Substitutions in a minibinder against human interleukin-36 gamma

The target is human interleukin-36 gamma: SMCKPITGTINDLNQQVWTLQGQNLVAVPRSDSVTPVTVAVITCKYPEALEQGRGDPIYLGIQNPEMCLYCEKVGEQPTLQLKEQKIMDLYGQPEPVKPFLFYRAKTGRTSTLESVAFPDWFIASSKRDQPIILTSELGKSYNTAFELNIND

The starting binder is: LDVSLFGRPESEEDLEDYFLRGARQLRWLKKSPAAVERFADQLARNFVRHGGSARIAEQFREALLRSGASDDPRAVLEEFRARN

This is the structural model for those sequences.
Amino acid sequence: SMCKPITGTINDLNQQVWTLQGQNLVAVPRSDSVTPVTVAVITCKYPEALEQGRGDPIYLGIQNPEMCLYCEKVGEQPTLQLKEQKIMDLYGQPEPVKPFLFYRAKTGRTSTLESVAFPDWFIASSKRDQPIILTSELGKSYNTAFELNIND
Amino acid sequence: LDVSLFGRPESEEDLEDYFLRGARQLRWLKKSPAAVERFADQLARNFVRHGGSARIAEQFREALLRSGASDDPRAVLEEFRARN
């Protein structure tokens, strides 16, 4: 038997929520006409295989449809990808599935989400109606701090 | 470590996984007694949230602490179940 993932919604500090548009997650201003994705989170159960001090290693996905975020290089560039994948199948693997893991580091009410596979690369939003991406360029127009709003 | 991300065990099937994950984490925190005590307390409070018994929370916390040092964490969980 296994625990269920934590579910909820996620927003950046500019009150943009995540929505699924085709095969991409897109940051969109909150409104009555926008249905935020339901995110799913569960911690990796093998902390000994990962770096201490960078945050809690989590798998991160969405529901309806069930998809997971992961990181891979396209050319030389680490990128954020979204794949049809059940989060609990990753959780159930006998070892960490590092391309699908993020270090979640909480500061106050917000968190950053750093790629385990590509250190110093973070999930980010930017201008409205733009894709959620992976970036190493902090302090520009990118928003790397997110609020994770947990459902009961 | 943020316990809010550990999830909530809502069934007997979930409890085993929750307990074993907790035991594994405590084993890795072993060198920091304060961290071990704090994490075990947080997991136990998370387990009995929403009207849970303080007595059951304390029993669960004690079981977690024993399991972090045990070669057989499942047996520790079963002893807890038998008492509670």

All structures and changes in binding described here are predictions; none has been measured.

The first candidate changes binder leucine 29 to arginine and isoleucine 56 to leucine, and is predicted to bind more tightly than the start. Leu29, in helix 1, has no lasting target contact, whereas arginine forms a salt bridge with target Asp56. Binder Trp28 also gains hydrogen bonds to the backbone of target Pro47 and Leu50. Binder position 56, in helix 3, stays off the interface, so the new charge pair is the likelier cause, although it is not tested alone. This design becomes the incumbent, the base for further substitutions.

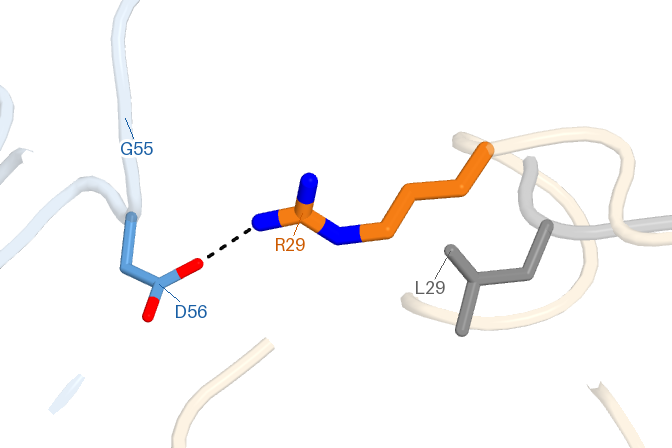
Leucine 29 to arginine beside target Gly55 and Asp56, with the old binder overlaid on the new pose, the old side chain gray, the new one orange and target residues blue. In every panel, a dashed line is a polar contact in that particular model; the discussion ignores those that don't recur across predictions.

Changing serine 4 to arginine, arginine 21 to glutamine, glutamate 58 to arginine and aspartate 71 to leucine leaves predicted binding about the same. In the binder's opening loop, Arg4 pairs with target Asp152 but approaches the like-charged target Lys106, which loses its salt bridge to binder Asp2. In helix 1, Gln21 keeps arginine's hydrogen bond to target Tyr91 but not that to Thr43. The other sites make no steady contact. Gains and losses may cancel, and the incumbent stays.

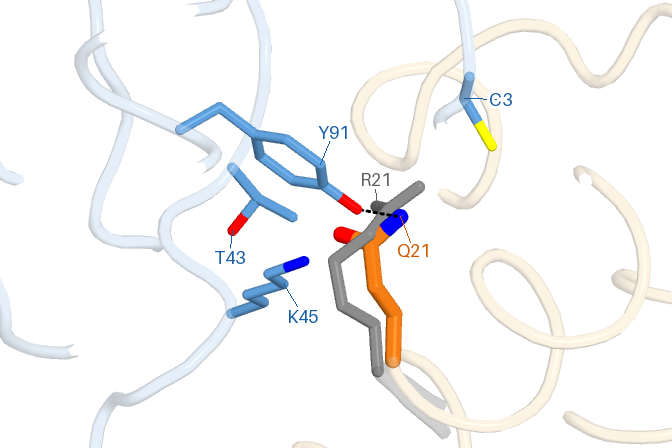
Arginine 21 to glutamine, with target Cys3, Thr43, Lys45 and Tyr91.

Tryptophan 28 to tyrosine, in helix 1, is predicted to destabilize the complex. Tryptophan lies against target Pro47, Leu50, Glu51, Gln52 and Pro57 and hydrogen-bonds to the backbone there. Tyrosine reaches only target Glu48 and Gln52, suggesting that its smaller ring cannot cover this loop as the indole does.

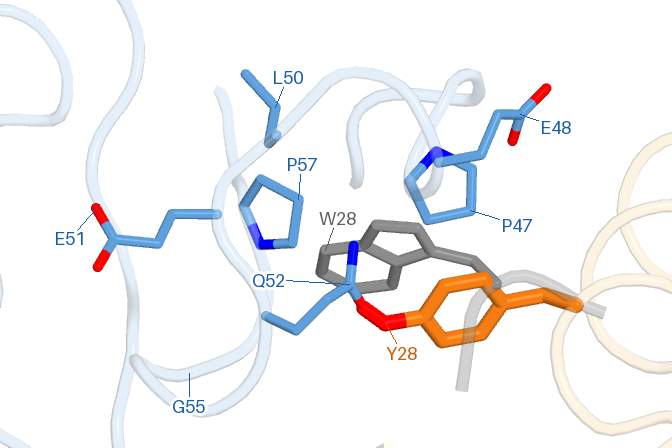
Tryptophan 28 to tyrosine, with target Pro47, Glu48, Leu50 and Gln52.

The next candidate combines serine 4 to arginine, phenylalanine 6 to leucine, phenylalanine 19 to isoleucine and arginine 21 to glutamine, with essentially no predicted change. Leu6 rests on target Thr43 as phenylalanine does, and position 19 stays off the interface. Arg4 again pairs with target Asp152, perhaps offset by binder Asp2 losing its bonds to target Asp56 and Lys106. The set is not adopted.

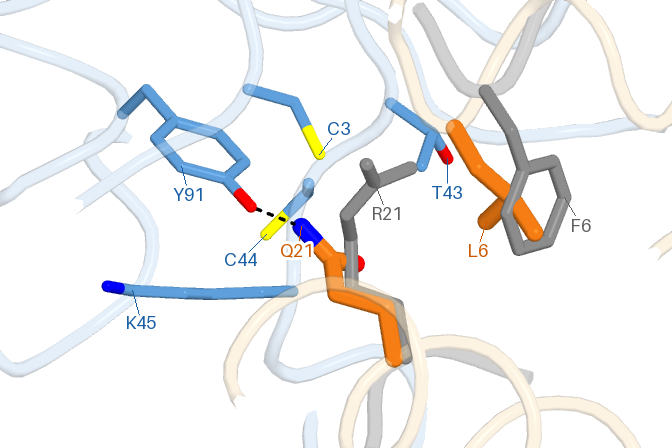
Arginine 21 to glutamine and phenylalanine 6 to leucine, with target Thr43, Lys45 and Tyr91.

Together, leucine 5 to phenylalanine, arginine 8 to tyrosine, aspartate 14 to glutamate and arginine 24 to aspartate give a predicted loss. Both new rings touch more of the target, Phe5 spreading over its hydrophobic Ile6, Val41, Leu148 and Ile150, and Glu14 pairs with target Lys4. Asp24, however, gives up arginine's contact with target Tyr46 and salt bridge to Glu48. Reversing the charge near that acid may outweigh the added packing.

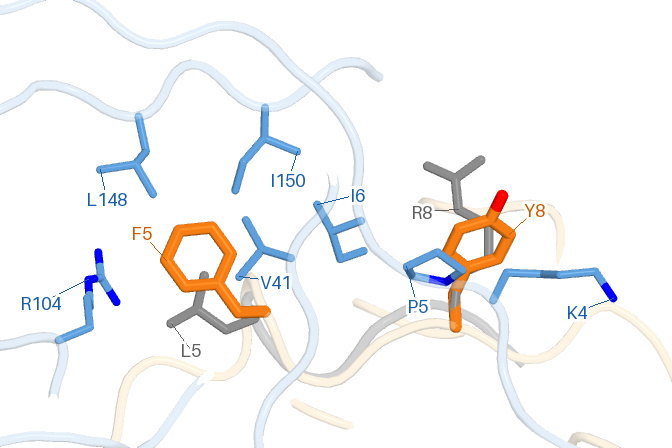
Leucine 5 to phenylalanine and arginine 8 to tyrosine, with target Lys4, Ile6, Val41, Leu148 and Ile150.

Pairing arginine 21 to glutamine with glutamate 58 to arginine is expected to hurt binding. Gln21 keeps the hydrogen bonds to target Thr43 and Tyr91 but no longer packs against the latter, and binder Arg24 loses its salt bridge to target Glu48. Position 58, in helix 3, has no steady contact, yet an indirect effect cannot be excluded.

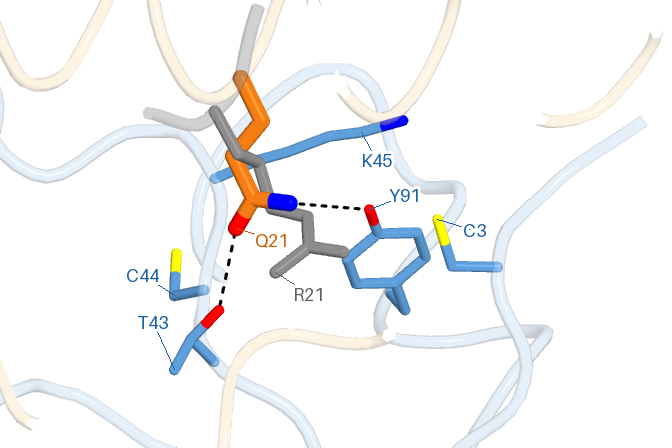
Arginine 21 to glutamine beside target Thr43, Cys44, Lys45 and Tyr91.

Leucine 5 to valine with glutamate 13 to arginine is predicted to be about neutral. Val5 keeps leucine's contact with target Arg104 and adds Val41, Thr43 and Ile58, while Arg13 bonds to the backbone of target Ser1. Binder Asp2 and Trp28 each lose a backbone hydrogen bond, which may balance these additions. The incumbent is retained.

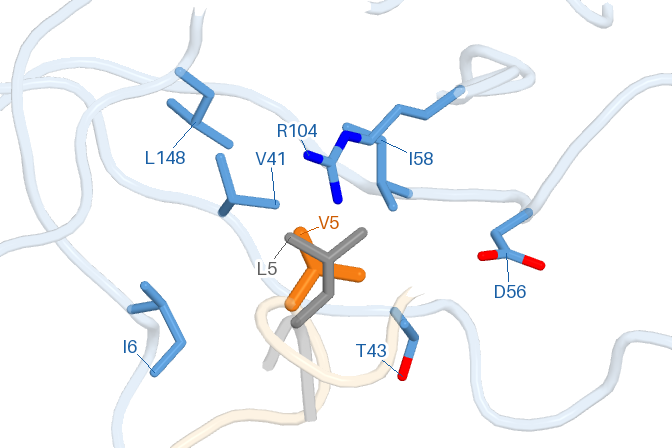
Leucine 5 to valine, with target Val41, Thr43, Ile58 and Arg104.

With glutamate 13 to serine alone, the binder is predicted to bind more weakly. This helix 1 glutamate only grazes target Ser1, and serine makes no lasting contact, so the local contacts explain little. Serine's lower helix propensity could contribute, as could binder Asp2 losing its bonds to target Asp56 and Lys106.

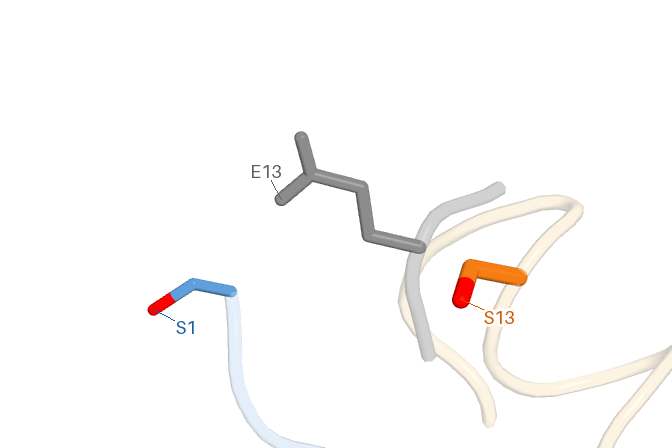
Glutamate 13 to serine, with target Ser1.

Serine 4 to methionine, aspartate 14 to leucine, aspartate 17 to glutamine and arginine 29 to threonine jointly produce a large predicted loss. The binder cannot be placed reliably, so its new contacts are unknown. In the incumbent, Asp14 lies against target Met2 and Cys3, Asp17 bonds to target Tyr91, and Arg29 pairs with target Asp56. Replacing them together plausibly removes too much support.

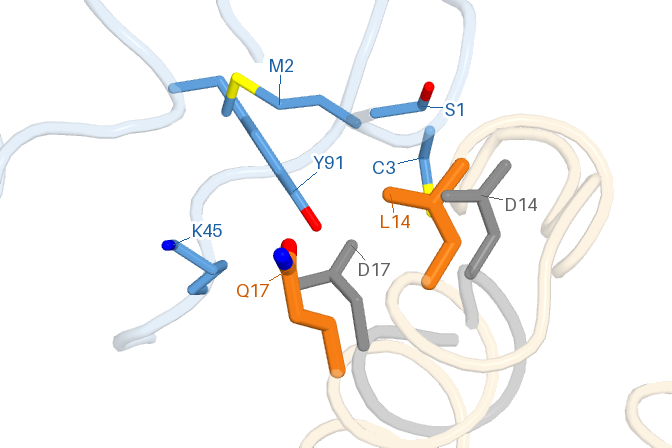
Aspartate 14 to leucine and aspartate 17 to glutamine, with target Met2, Cys3, Lys45 and Tyr91.

Leucine 5 to glutamine is predicted to destabilize the complex. Where leucine simply leans on target Arg104, glutamine hydrogen-bonds to it and to target Asp56, while binder Asp2 loses its own bond to Asp56. The new bonds may not repay the cost of stripping water from an amide in a partly hydrophobic site.

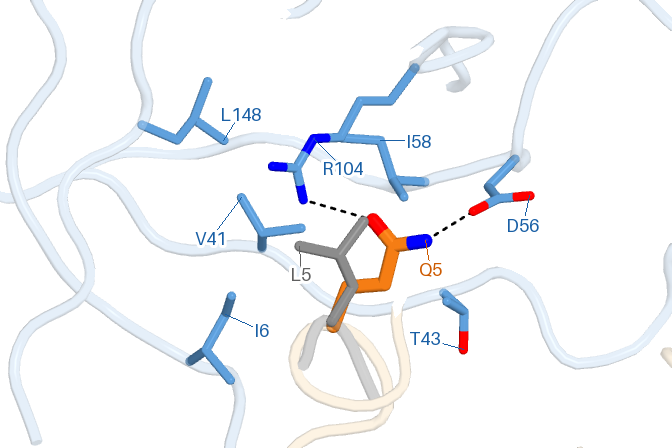
Leucine 5 to glutamine, with target Val41, Thr43, Asp56 and Arg104.

On its own, serine 4 to arginine makes little difference to predicted binding and is not kept. Serine only brushes target Ile6 and Ile150. Arginine packs against Ile150 but sits near target Arg104 and Lys106, so repulsion may cancel the benefit.

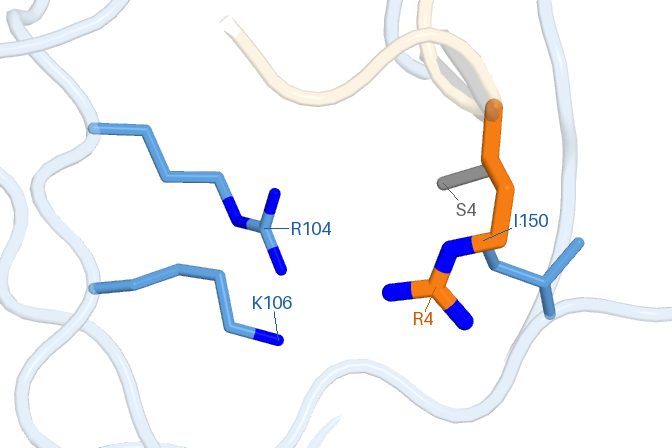
Serine 4 to arginine, with target Arg104, Lys106 and Ile150.

A candidate carrying phenylalanine 6 to leucine, leucine 15 to methionine, arginine 21 to glutamine and alanine 82 to arginine is predicted to stabilize the complex. Leu6 preserves the contact with target Thr43, Gln21 retains only target Tyr91 among arginine's partners, and positions 15 and 82 stay off the interface. Nearby, binder Leu5 gains a backbone hydrogen bond to target Thr43, and binder Asp17 bonds to the backbone of target Cys3. The binder may seat better, though no single substitution can take credit here. All four enter the new incumbent.

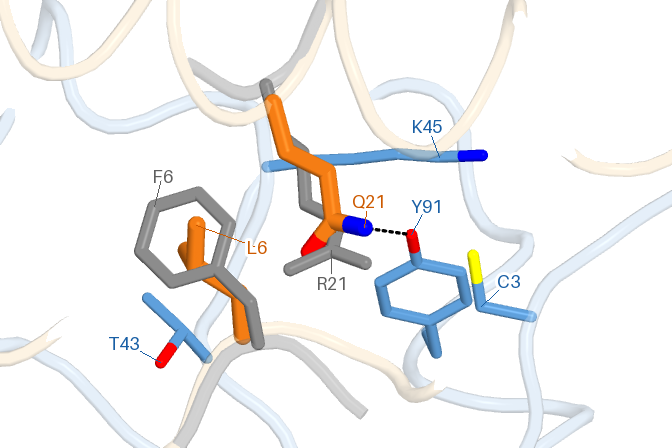
Arginine 21 to glutamine and phenylalanine 6 to leucine beside target Cys3, Thr43, Lys45 and Tyr91.

Repeated on this incumbent, serine 4 to arginine gives a predicted loss. Arginine again reaches target Ile150 near Lys106, and binder Asp2 loses its salt bridge to that lysine, as in every Arg4 candidate. This time binder Leu5 also loses its newly gained bond to target Thr43, which may explain why a previously neutral substitution now carries a cost.

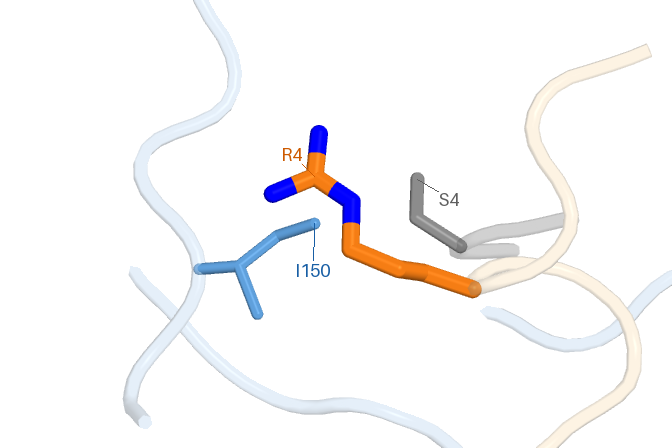
Serine 4 to arginine, with target Ile150.

Reverting glutamine 21 to arginine is expected to hurt. Arginine recovers its contacts with target Thr43 and Lys45, but binder Leu5 loses its backbone pairing with Thr43 and its packing on target Val41. The shorter glutamine may leave the loop room to settle. Earlier Gln21 candidates show no predicted gain, so its advantage seems to depend on the accompanying residues.

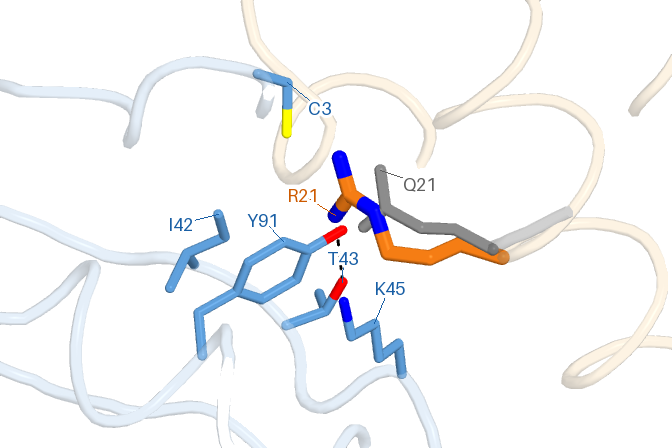
Glutamine 21 to arginine, with target Thr43, Lys45 and Tyr91.

With aspartate 14 to valine and tryptophan 28 to valine, the binder is predicted to bind more weakly. Val14 still touches the target's first residues but lacks aspartate's hydrogen bond to target Ser1. Val28 loses tryptophan's hydrogen bonds and its reach to target Leu50, Glu51 and Pro57. That agrees with the tyrosine result, although either substitution could contribute.

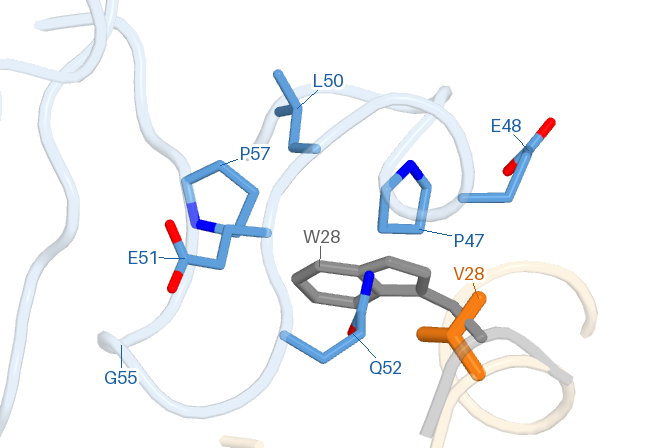
Tryptophan 28 to valine, with target Pro47, Leu50, Glu51, Gln52 and Pro57.

Glutamate 10 to tyrosine plus aspartate 14 to methionine is predicted to destabilize the complex severely. No dependable bound arrangement emerges. The incumbent's Glu10 lies against target Lys4 and its Asp14 bonds to target Ser1, so acidic side chains probably suit this end of the target better than bulky, uncharged ones.

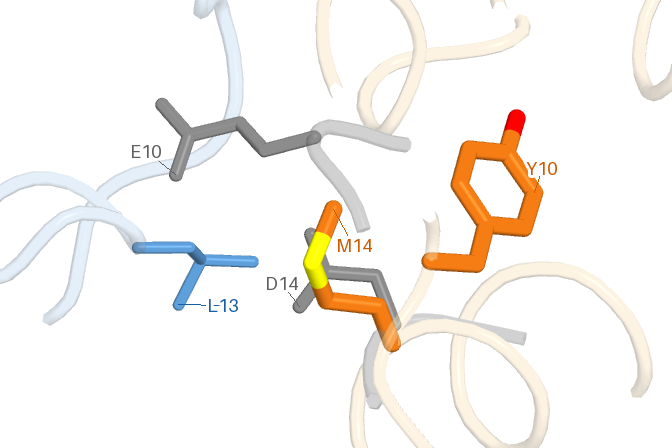
Aspartate 14 to methionine and glutamate 10 to tyrosine, with target Leu13 and the old binder overlaid on the new pose.

Serine 4 to phenylalanine gives a probable, though uncertain, predicted loss. The ring meets target Ile6, Leu148 and Ile150, where serine hardly makes contact, but binder Asp2 and Leu5 lose backbone hydrogen bonds to target Asp56 and Thr43, respectively. As with arginine, a large side chain here may gain packing at its neighbors' expense.

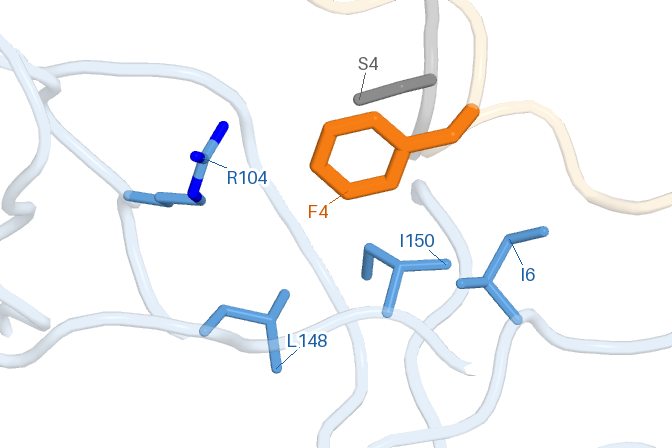
Serine 4 to phenylalanine, with target Ile6, Arg104, Leu148 and Ile150.

Combining arginine 8 to glycine, glutamate 10 to aspartate, aspartate 17 to threonine and glutamine 25 to glycine is expected to hurt greatly. The binder's placement is too uncertain to assign contacts. In the incumbent, Asp17 bonds to target Cys3, Lys45 and Tyr91, Gln25 bonds to the backbone of target Cys44, and Arg8 and Glu10 engage target Lys4. Besides disturbing this network, the set adds glycines that may loosen the loop and helix.

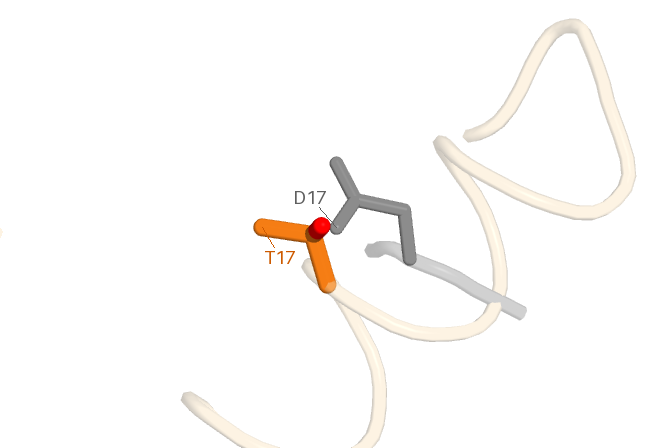
Aspartate 17 to threonine, with the old binder overlaid on the new pose and no target residue near enough to draw.

Alanine 54 to glutamate yields a predicted gain and is carried forward. Neither side chain at this helix 3 position makes steady contact with the target, so the contacts do not explain the result.

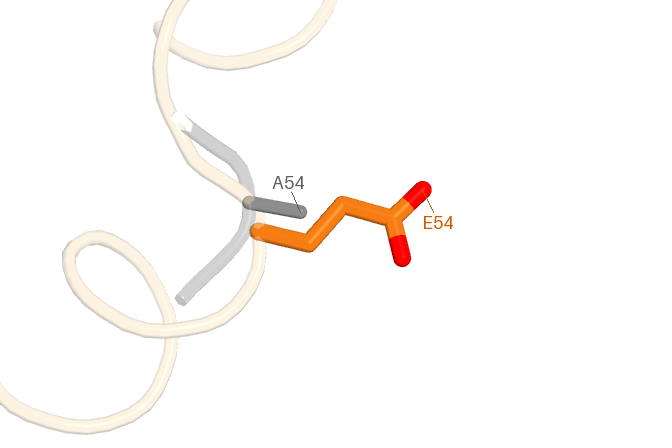
Alanine 54 to glutamate, with no target residue near enough to draw.

This last incumbent is the best design overall, carrying Leu6, Met15, Gln21, Arg29, Glu54, Leu56 and Arg82. It is predicted to bind far more tightly than the start, with moderate confidence in the modelled interface. Its sequence is: LDVSLLGRPESEEDMEDYFLQGARQLRWRKKSPAAVERFADQLARNFVRHGGSERLAEQFREALLRSGASDDPRAVLEEFRRRN

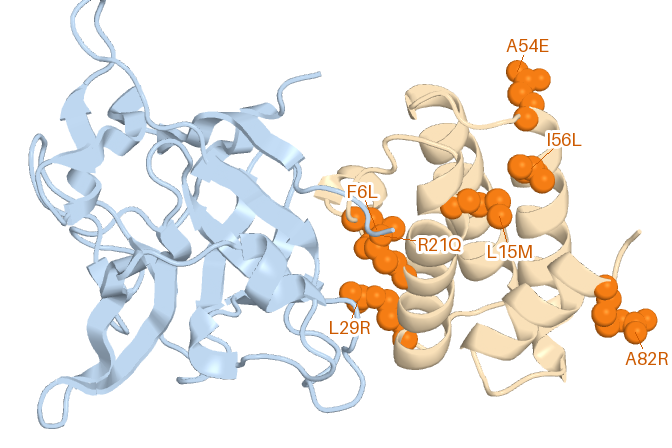
The final complex, with the target pale blue, the binder pale orange and side chains that differ from the start as orange spheres.

The predictions favor a binder that engages this target through its opening loop and first helix. The clearest preference is for tryptophan at binder position 28, whose broad ring and hydrogen bonding suit the target loop from Pro47 to Gln52. Beside it, Arg29 complements target Asp56. Acidic residues appear favored at binder positions 10, 14 and 17, facing the target's first residues, Lys45 and Tyr91, although that evidence comes from combined substitutions. Glutamine is preferred to arginine at position 21 in the later background, while Arg24 and Gln25 contact target Tyr46 and Cys44, respectively.

In the binder's loop, the favored arrangement has Asp2 paired with target Arg104 and Lys106, a small residue at position 4, and aliphatic residues at 5 and 6 beside target Thr43. The predictions argue against bulk or positive charge at position 4, glutamine at 5, serine at 13 and a smaller residue at 28. Less directly, they disfavor a hydrophobic residue at 14 and an acid at 24. Added contacts often bring no predicted gain when existing hydrogen bonds are lost, and positions outside the interface, such as 54, can still matter.